# Varying a minibinder against a clostridial zinc-ribbon protein

A phenylalanine, its aromatic ring set on a helix between a lysine and a glutamate, is the most distinctive residue of this site on a zinc-ribbon domain-containing protein from Clostridia.

Target sequence: MEIFQKIGETAKGLSDKAKEVTKRSGEFLEATRLKFELSRLEKELENNFLSLGELVYRRYKGEEGLDGDIERLCESTRKIETDMLSIQEQINRLQPKPLVCPQCKIELPAGGKFCSYCGNQVASEKPAGES

Starting minibinder, 70 residues long: NSEEYEEALDIVRNMEVDSEFDRELLLELIEEAGDGSLAKRMAEAIAEGKTPMDRRERAKAVYDEYIASQ

Structure prediction before any mutation:
Amino acid sequence: MEIFQKIGETAKGLSDKAKEVTKRSGEFLEATRLKFELSRLEKELENNFLSLGELVYRRYKGEEGLDGDIERLCESTRKIETDMLSIQEQINRLQPKPLVCPQCKIELPAGGKFCSYCGNQVASEKPAGES
Amino acid sequence: NSEEYEEALDIVRNMEVDSEFDRELLLELIEEAGDGSLAKRMAEAIAEGKTPMDRRERAKAVYDEYIASQ
Repeated sequence: MEIFQKIGETAKGLSDKAKEVTKRSGEFLEATRLKFELSRLEKELENNFLSLGELVYRRYKGEEGLDGDIERLCESTRKIETDMLSIQEQINRLQPKPLVCPQCKIELPAGGKFCSYCGNQVASEKPAGES
Repeated sequence: NSEEYEEALDIVRNMEVDSEFDRELLLELIEEAGDGSLAKRMAEAIAEGKTPMDRRERAKAVYDEYIASQ
């Protein structure tokens, strides 16, 4: 009876491989959409900073009544930054970045925290909050 | 086949883009197609698009049609 199960698993394995290629392509399509949206937001961020610079320079030259506009543009800019972080997180979930051991220079499996070759602890996303 | 795959890459390499970042993303999309005829059809659809998102949506339509035919 193992021969029939092996045959069925082989056929399922070929179907699963085809589905895996198809799933990877679909995930890449979605990641690409998110990356284009991120690029659009980056351009918006640059435009906001340019506008802020212009407003601040006009205020420096003596123009009155600009503080409200500056505040609203800062609020818009903070929202853009928050949206960009959210989109980046979605991209990371679709395309986990492979870890690279700093000692061996090899790619490690997704989610790994130790190099399987040298045992070195691989840096994960941990902010350097030390002084 | 590999000839269709290379044709797809050449279409994206030679098309006019607003930034090289957009071109690089579209090249990655073609590289991940996994099938030369799919890649070529996607690249041809991309070349008809006007904006990066329009091009990505055209490529997705080709991809979805390909999946439905499998």

All structures and binding outcomes here are computed predictions, not laboratory measurements. Each variant is made from, and compared with, the parent sequence, meaning the best design so far. The starting design cannot be placed on the target with confidence.

## Aspartate 22 to phenylalanine

What happens when an aromatic ring replaces this acid in the binder's helix 2?

Predicted affinity falls. Neither design docks reliably, so no contacts explain the loss. The binder keeps Asp22.

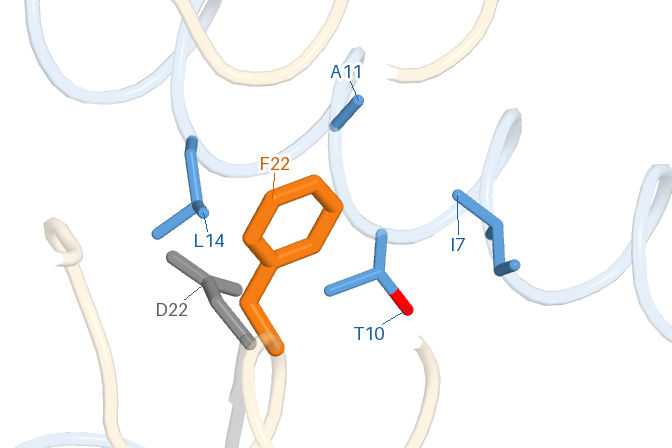
Aspartate 22 (gray) to phenylalanine (orange), with the old binder laid onto the new pose and target Ile7, Thr10, Ala11 and Leu14 in blue. Here and below, any dashes link polar atoms that lie close in one sampled model; the discussion ignores those that don't recur across predictions.

## Arginine 56 to phenylalanine

How does the binder fare with a ring in place of a positive charge in helix 4?

The modelled interaction gets far stronger. A defined pose appears, with Phe56 lying against target Leu29, Thr32, Arg33 and Phe36. The ring probably suits the nonpolar surfaces of these side chains, whereas arginine would bring a like charge close to target Arg33. This variant becomes the parent sequence.

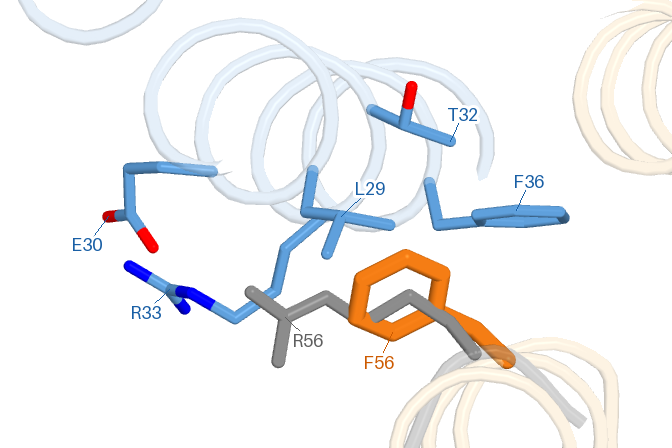
Arginine 56 to phenylalanine, with target Leu29, Glu30, Thr32, Arg33 and Phe36.

## Methionine 53 to arginine

What does arginine do one turn earlier in helix 4?

Predicted affinity falls sharply. Binder Met53 rests on target Arg33, Phe36 and Glu37, but the variant has no dependable pose. Repulsion from target Arg33 and Arg40 is a plausible cause. Met53 stays.

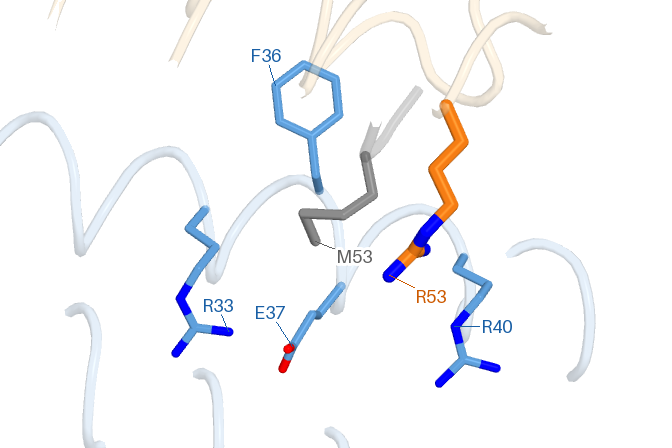
Methionine 53 to arginine, laid onto the parent's pose, with target Arg33, Phe36, Glu37 and Arg40.

## Leucine 26 to valine

Does it matter if this hydrophobic side chain in helix 2 is shortened?

It does: the modelled interaction gets much weaker. Binder Leu26 touches target Phe36, and with valine the docking becomes uncertain. Valine has less reach and is less suited to helices, and either could contribute. Leu26 is kept.

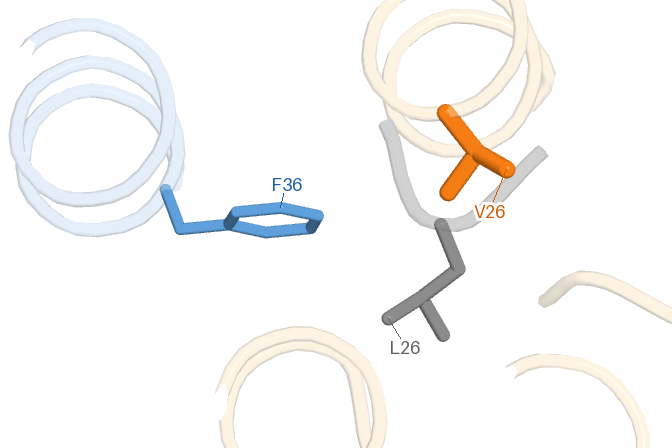
Leucine 26 to valine, with target Phe36.

## Phenylalanine 56 to glutamine

How does a polar amide compare with the ring in helix 4?

Predicted affinity falls a long way. Gln56 hydrogen-bonds to the backbone of target Leu29 and touches that residue and Arg33, but lacks the ring's contacts with Thr32 and Phe36. Elsewhere, binder Met53 leaves target Phe36 and binder Tyr63 loses its hydrogen bond to target Ser25, although the Leu29 residues of the two chains now meet. The new contacts apparently cannot replace broad nonpolar packing, and Phe56 stays.

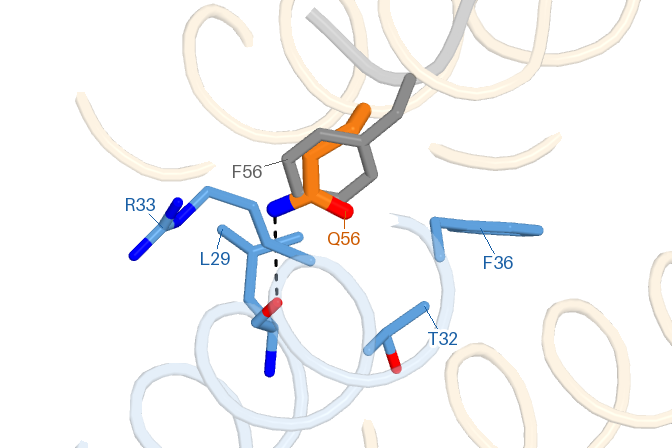
Phenylalanine 56 to glutamine, with target Leu29, Thr32, Arg33 and Phe36.

## Glutamate 28 to leucine

What follows from making this helix 2 position hydrophobic?

Predicted affinity is essentially unchanged. Binder Glu28 only grazes target Phe28 and Lys35, while leucine settles against Phe28. The position may be too peripheral for that packing to matter, and the mutation is not carried forward.

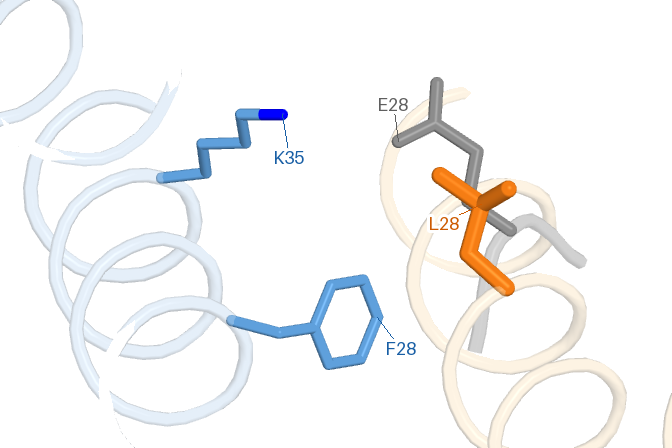
Glutamate 28 to leucine, with target Phe28 and Lys35.

## Leucine 25 to glutamine and tyrosine 63 to histidine

What is the effect of more polar side chains in both helix 2 and helix 4?

The modelled interaction gets weaker. Binder position 25 still lies against target Lys35 and Phe36. His63, like tyrosine, touches target Ser25 and Leu29 and hydrogen-bonds to the serine. These unchanged contacts do not explain the loss, and neither mutation can be singled out. Both are dropped.

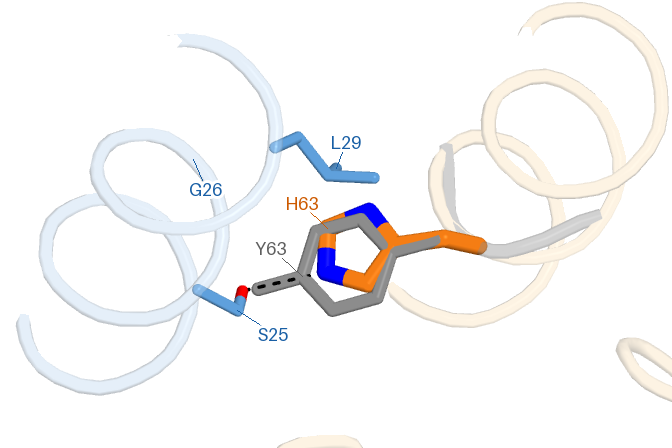
Tyrosine 63 to histidine, with the old binder laid onto the new pose and target Ser25, Gly26 and Leu29.

## Glutamate 57 to proline

How does the design respond to proline in helix 4?

Predicted affinity falls steeply. Binder Glu57 merely brushes target Arg33, yet the variant cannot be placed reliably. Proline lacks the backbone hydrogen that helical bonding needs, so it probably distorts the helix beside binder Phe56. Glu57 remains.

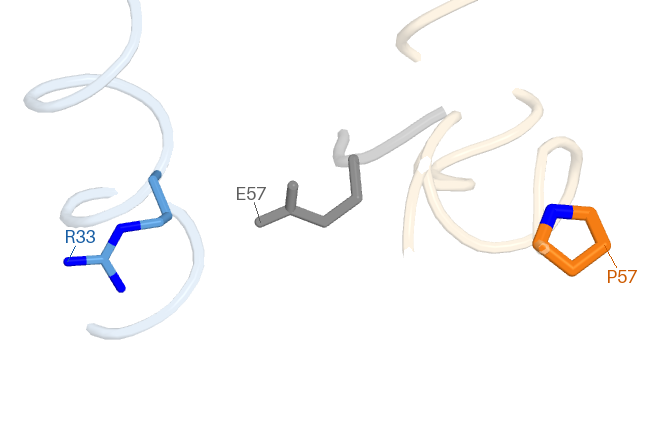
Glutamate 57 to proline, laid onto the parent's pose, with target Arg33.

## Leucine 26 to tyrosine

What if this helix 2 side chain becomes larger and aromatic?

The modelled interaction holds about steady. Tyrosine meets target Phe36, as leucine does. Taken with the valine variant, this suggests that the position tolerates extra bulk better than a short side chain branched near the backbone. The parent sequence keeps leucine.

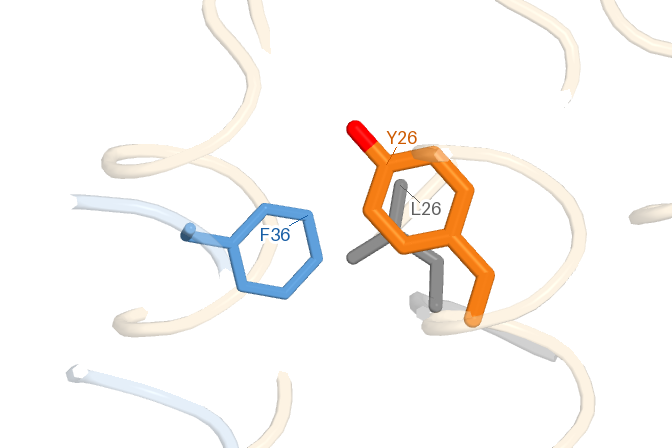
Leucine 26 to tyrosine, with target Phe36.

## Phenylalanine 56 to serine

Where does a small hydroxyl side chain at this helix 4 position leave the design?

Predicted affinity falls. Ser56 still touches target Arg33 and Phe36 but gives up Leu29 and Thr32. Binder Leu29 picks up target Leu29, while binder Asp22 loses its hydrogen bond to target Ser39. Reduced packing is again the likely cause, though the contacts do not show why serine costs less than glutamine. Phe56 is retained.

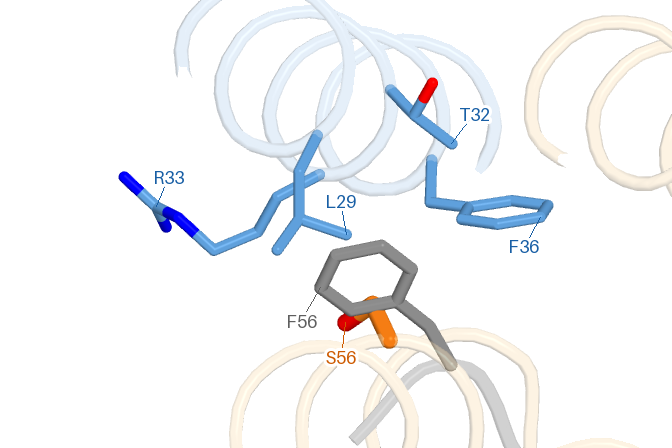
Phenylalanine 56 to serine, with target Leu29, Thr32, Arg33 and Phe36.

## Asparagine 1 to glycine and phenylalanine 21 to arginine

What comes of pairing a flexible first residue with a positive charge in helix 2?

Predicted affinity rises. Binder Phe21 touches target Ser39, while Arg21 also reaches target Leu38 and forms a salt bridge with Glu42. Position 1 makes no lasting contact in either form.

The pose shifts: binder Ser19 hydrogen-bonds to target Glu42, and binder Glu28 and Leu29 settle on target Phe28 and Phe36, respectively. Binder Leu26 and Pro52 leave target Phe36, and binder Met53 leaves target Arg33. The charge pairing may explain the gain, but no variant separates the mutations. Both enter the parent sequence.

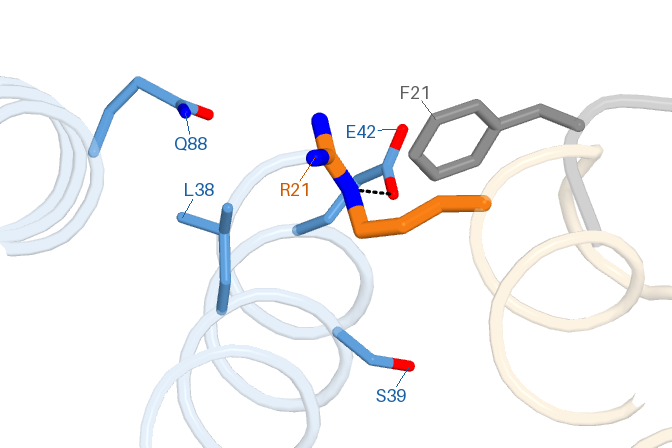
Phenylalanine 21 to arginine, with the old binder laid onto the new pose and target Leu38, Ser39, Glu42 and Gln88.

## Leucine 25 to phenylalanine

How does a bigger hydrophobic group perform here in helix 2?

The modelled interaction becomes far weaker. Binder Leu25 fits against target Lys35 and Phe36, but with phenylalanine no convincing pose remains. The rigid ring may be the wrong shape for that space. Leu25 stays.

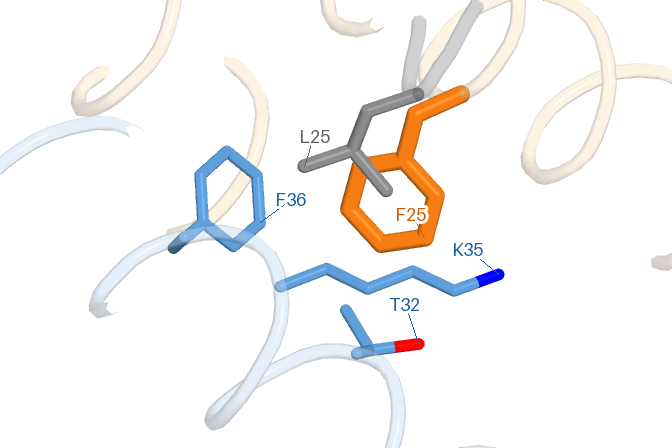
Leucine 25 to phenylalanine, with target Thr32, Lys35 and Phe36.

## Serine 19 to methionine and leucine 29 to serine

What happens when a binder loop gains a hydrophobic side chain and helix 2 gains a polar one?

Predicted affinity falls heavily. Met19 touches target Lys43 in place of serine's hydrogen bond to Glu42. Binder Leu29 covers target Phe28, Thr32 and Phe36, whereas Ser29 only skims the first two.

In the shifted pose, binder Leu26 and Pro52 regain target Phe36 as binder Lys60 loses it. Binder Phe56 trades target Ser39 for Leu29, and binder Arg21 leaves target Leu38. Either the lost hydrogen bond or the lost packing could be responsible, and neither mutation is kept.

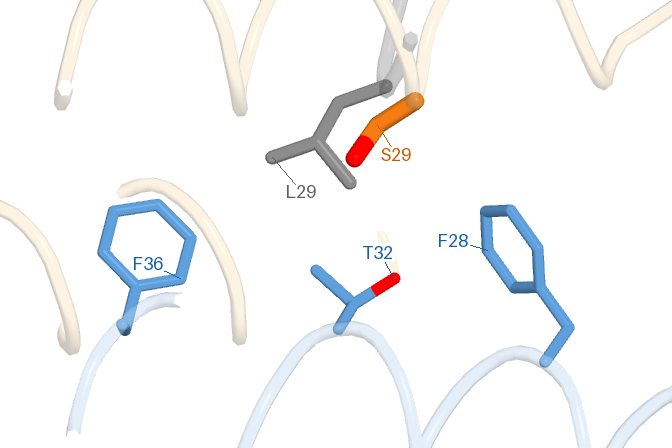
Leucine 29 to serine, with target Phe28, Thr32 and Phe36.

## Glutamate 32 to phenylalanine

What does exchanging an acid for a ring do farther along helix 2?

The modelled interaction gets stronger. Binder Glu32 contacts only target Phe28, while Phe32 spreads across Ser25, Phe28 and Leu29, probably a better match for this largely nonpolar patch. As the pose adjusts, binder Leu26 and Pro52 return to target Phe36, and binder Met53 to target Arg33. Binder Ser19, Arg21 and Glu28 release target Glu42, Leu38 and Phe28, respectively. Phe32 joins the parent sequence.

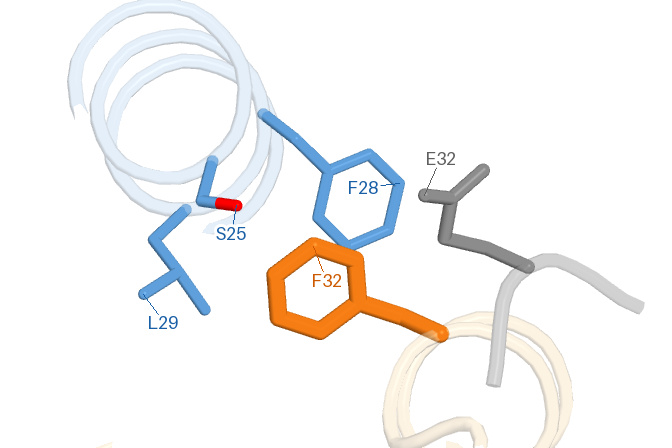
Glutamate 32 to phenylalanine, with target Ser25, Phe28 and Leu29.

## Phenylalanine 56 to alanine

How does a methyl group serve at this helix 4 position?

There is a large fall in predicted affinity. Ala56 scarcely reaches target Leu29 and Thr32, and misses Arg33 and Phe36. The pose moves, and binder Asp22 exchanges its bonds to target Ser39 and Lys43 for contact with Phe36. Binder Phe32 loses target Leu29, while binder Glu28 pairs with target Lys35 and binder Leu29 meets target Phe28. Position 56 seems to need size as well as nonpolar character, and phenylalanine stays.

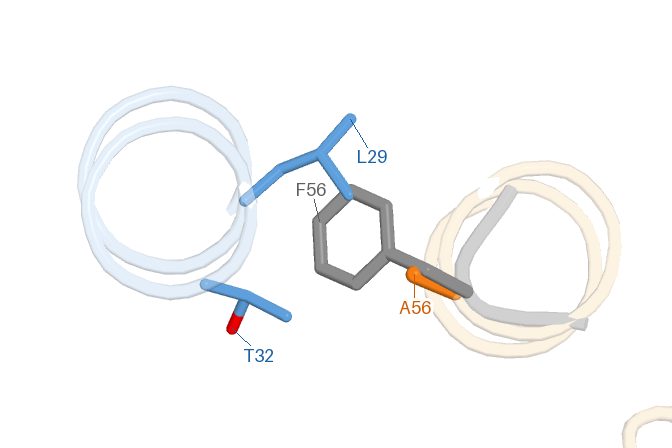
Phenylalanine 56 to alanine, with the old binder laid onto the new pose and target Leu29 and Thr32.

## Methionine 53 to glutamate and alanine 68 to glutamate

What do two added negative charges in helix 4 bring?

Predicted affinity stays about level. Glu53 trades methionine's packing against target Arg33, Phe36 and Glu37 for contact and a salt bridge with Arg40. Position 68 has no persistent target contact before or after. The salt bridge may offset the lost packing, although the mutations are not tested separately. The parent sequence is unchanged.

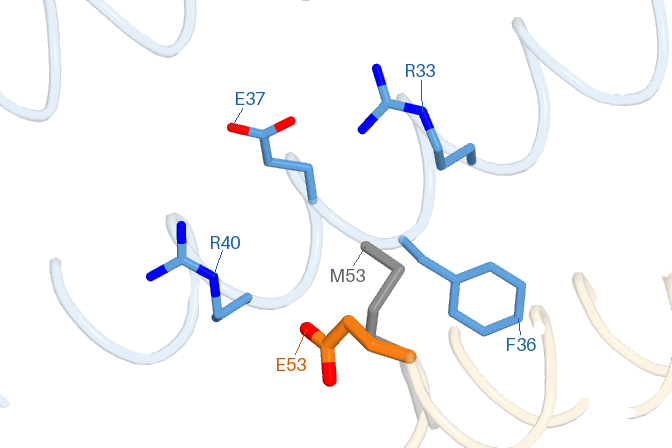
Methionine 53 to glutamate, with target Arg33, Phe36, Glu37 and Arg40.

## The best design

The best design carries asparagine 1 to glycine, phenylalanine 21 to arginine, glutamate 32 to phenylalanine and arginine 56 to phenylalanine. Its predicted affinity is far above that of the start, and its interface is modelled with confidence.

Final sequence: GSEEYEEALDIVRNMEVDSERDRELLLELIEFAGDGSLAKRMAEAIAEGKTPMDRFERAKAVYDEYIASQ

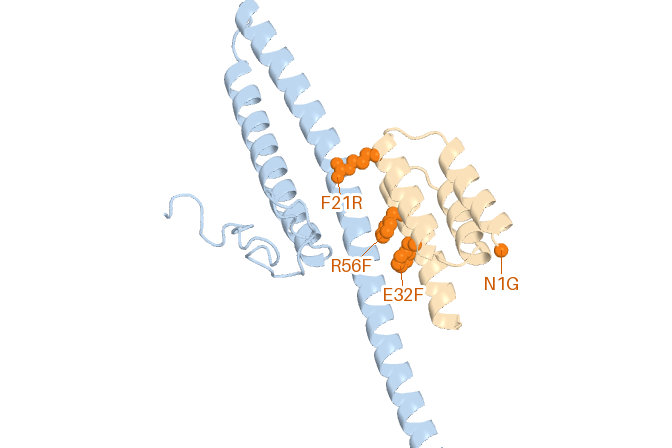
The final complex, with the target pale blue, the binder pale orange and side chains that differ from the start as orange spheres.

## What this target wants from a binder

The predictions favor a hydrophobic face, built from helices 2 and 4, that covers the target from Phe28 to Phe36. Binder position 56 does best with phenylalanine, ahead of every small, polar or charged alternative tried, and a second ring at 32 extends the packing. Leucine suits 25 and 29, although the evidence for 29 comes from a paired mutation. Position 26 accepts leucine or tyrosine, and 53 accepts methionine or, apparently, glutamate.

Around this face, the favored design has matched polar contacts: binder Arg21 with target Glu42, binder Asp22 with target Ser39 and Lys43, and binder Tyr63 with target Ser25.

The predictions argue against phenylalanine at binder positions 22 or 25, valine at 26, arginine at 53 and proline at 57.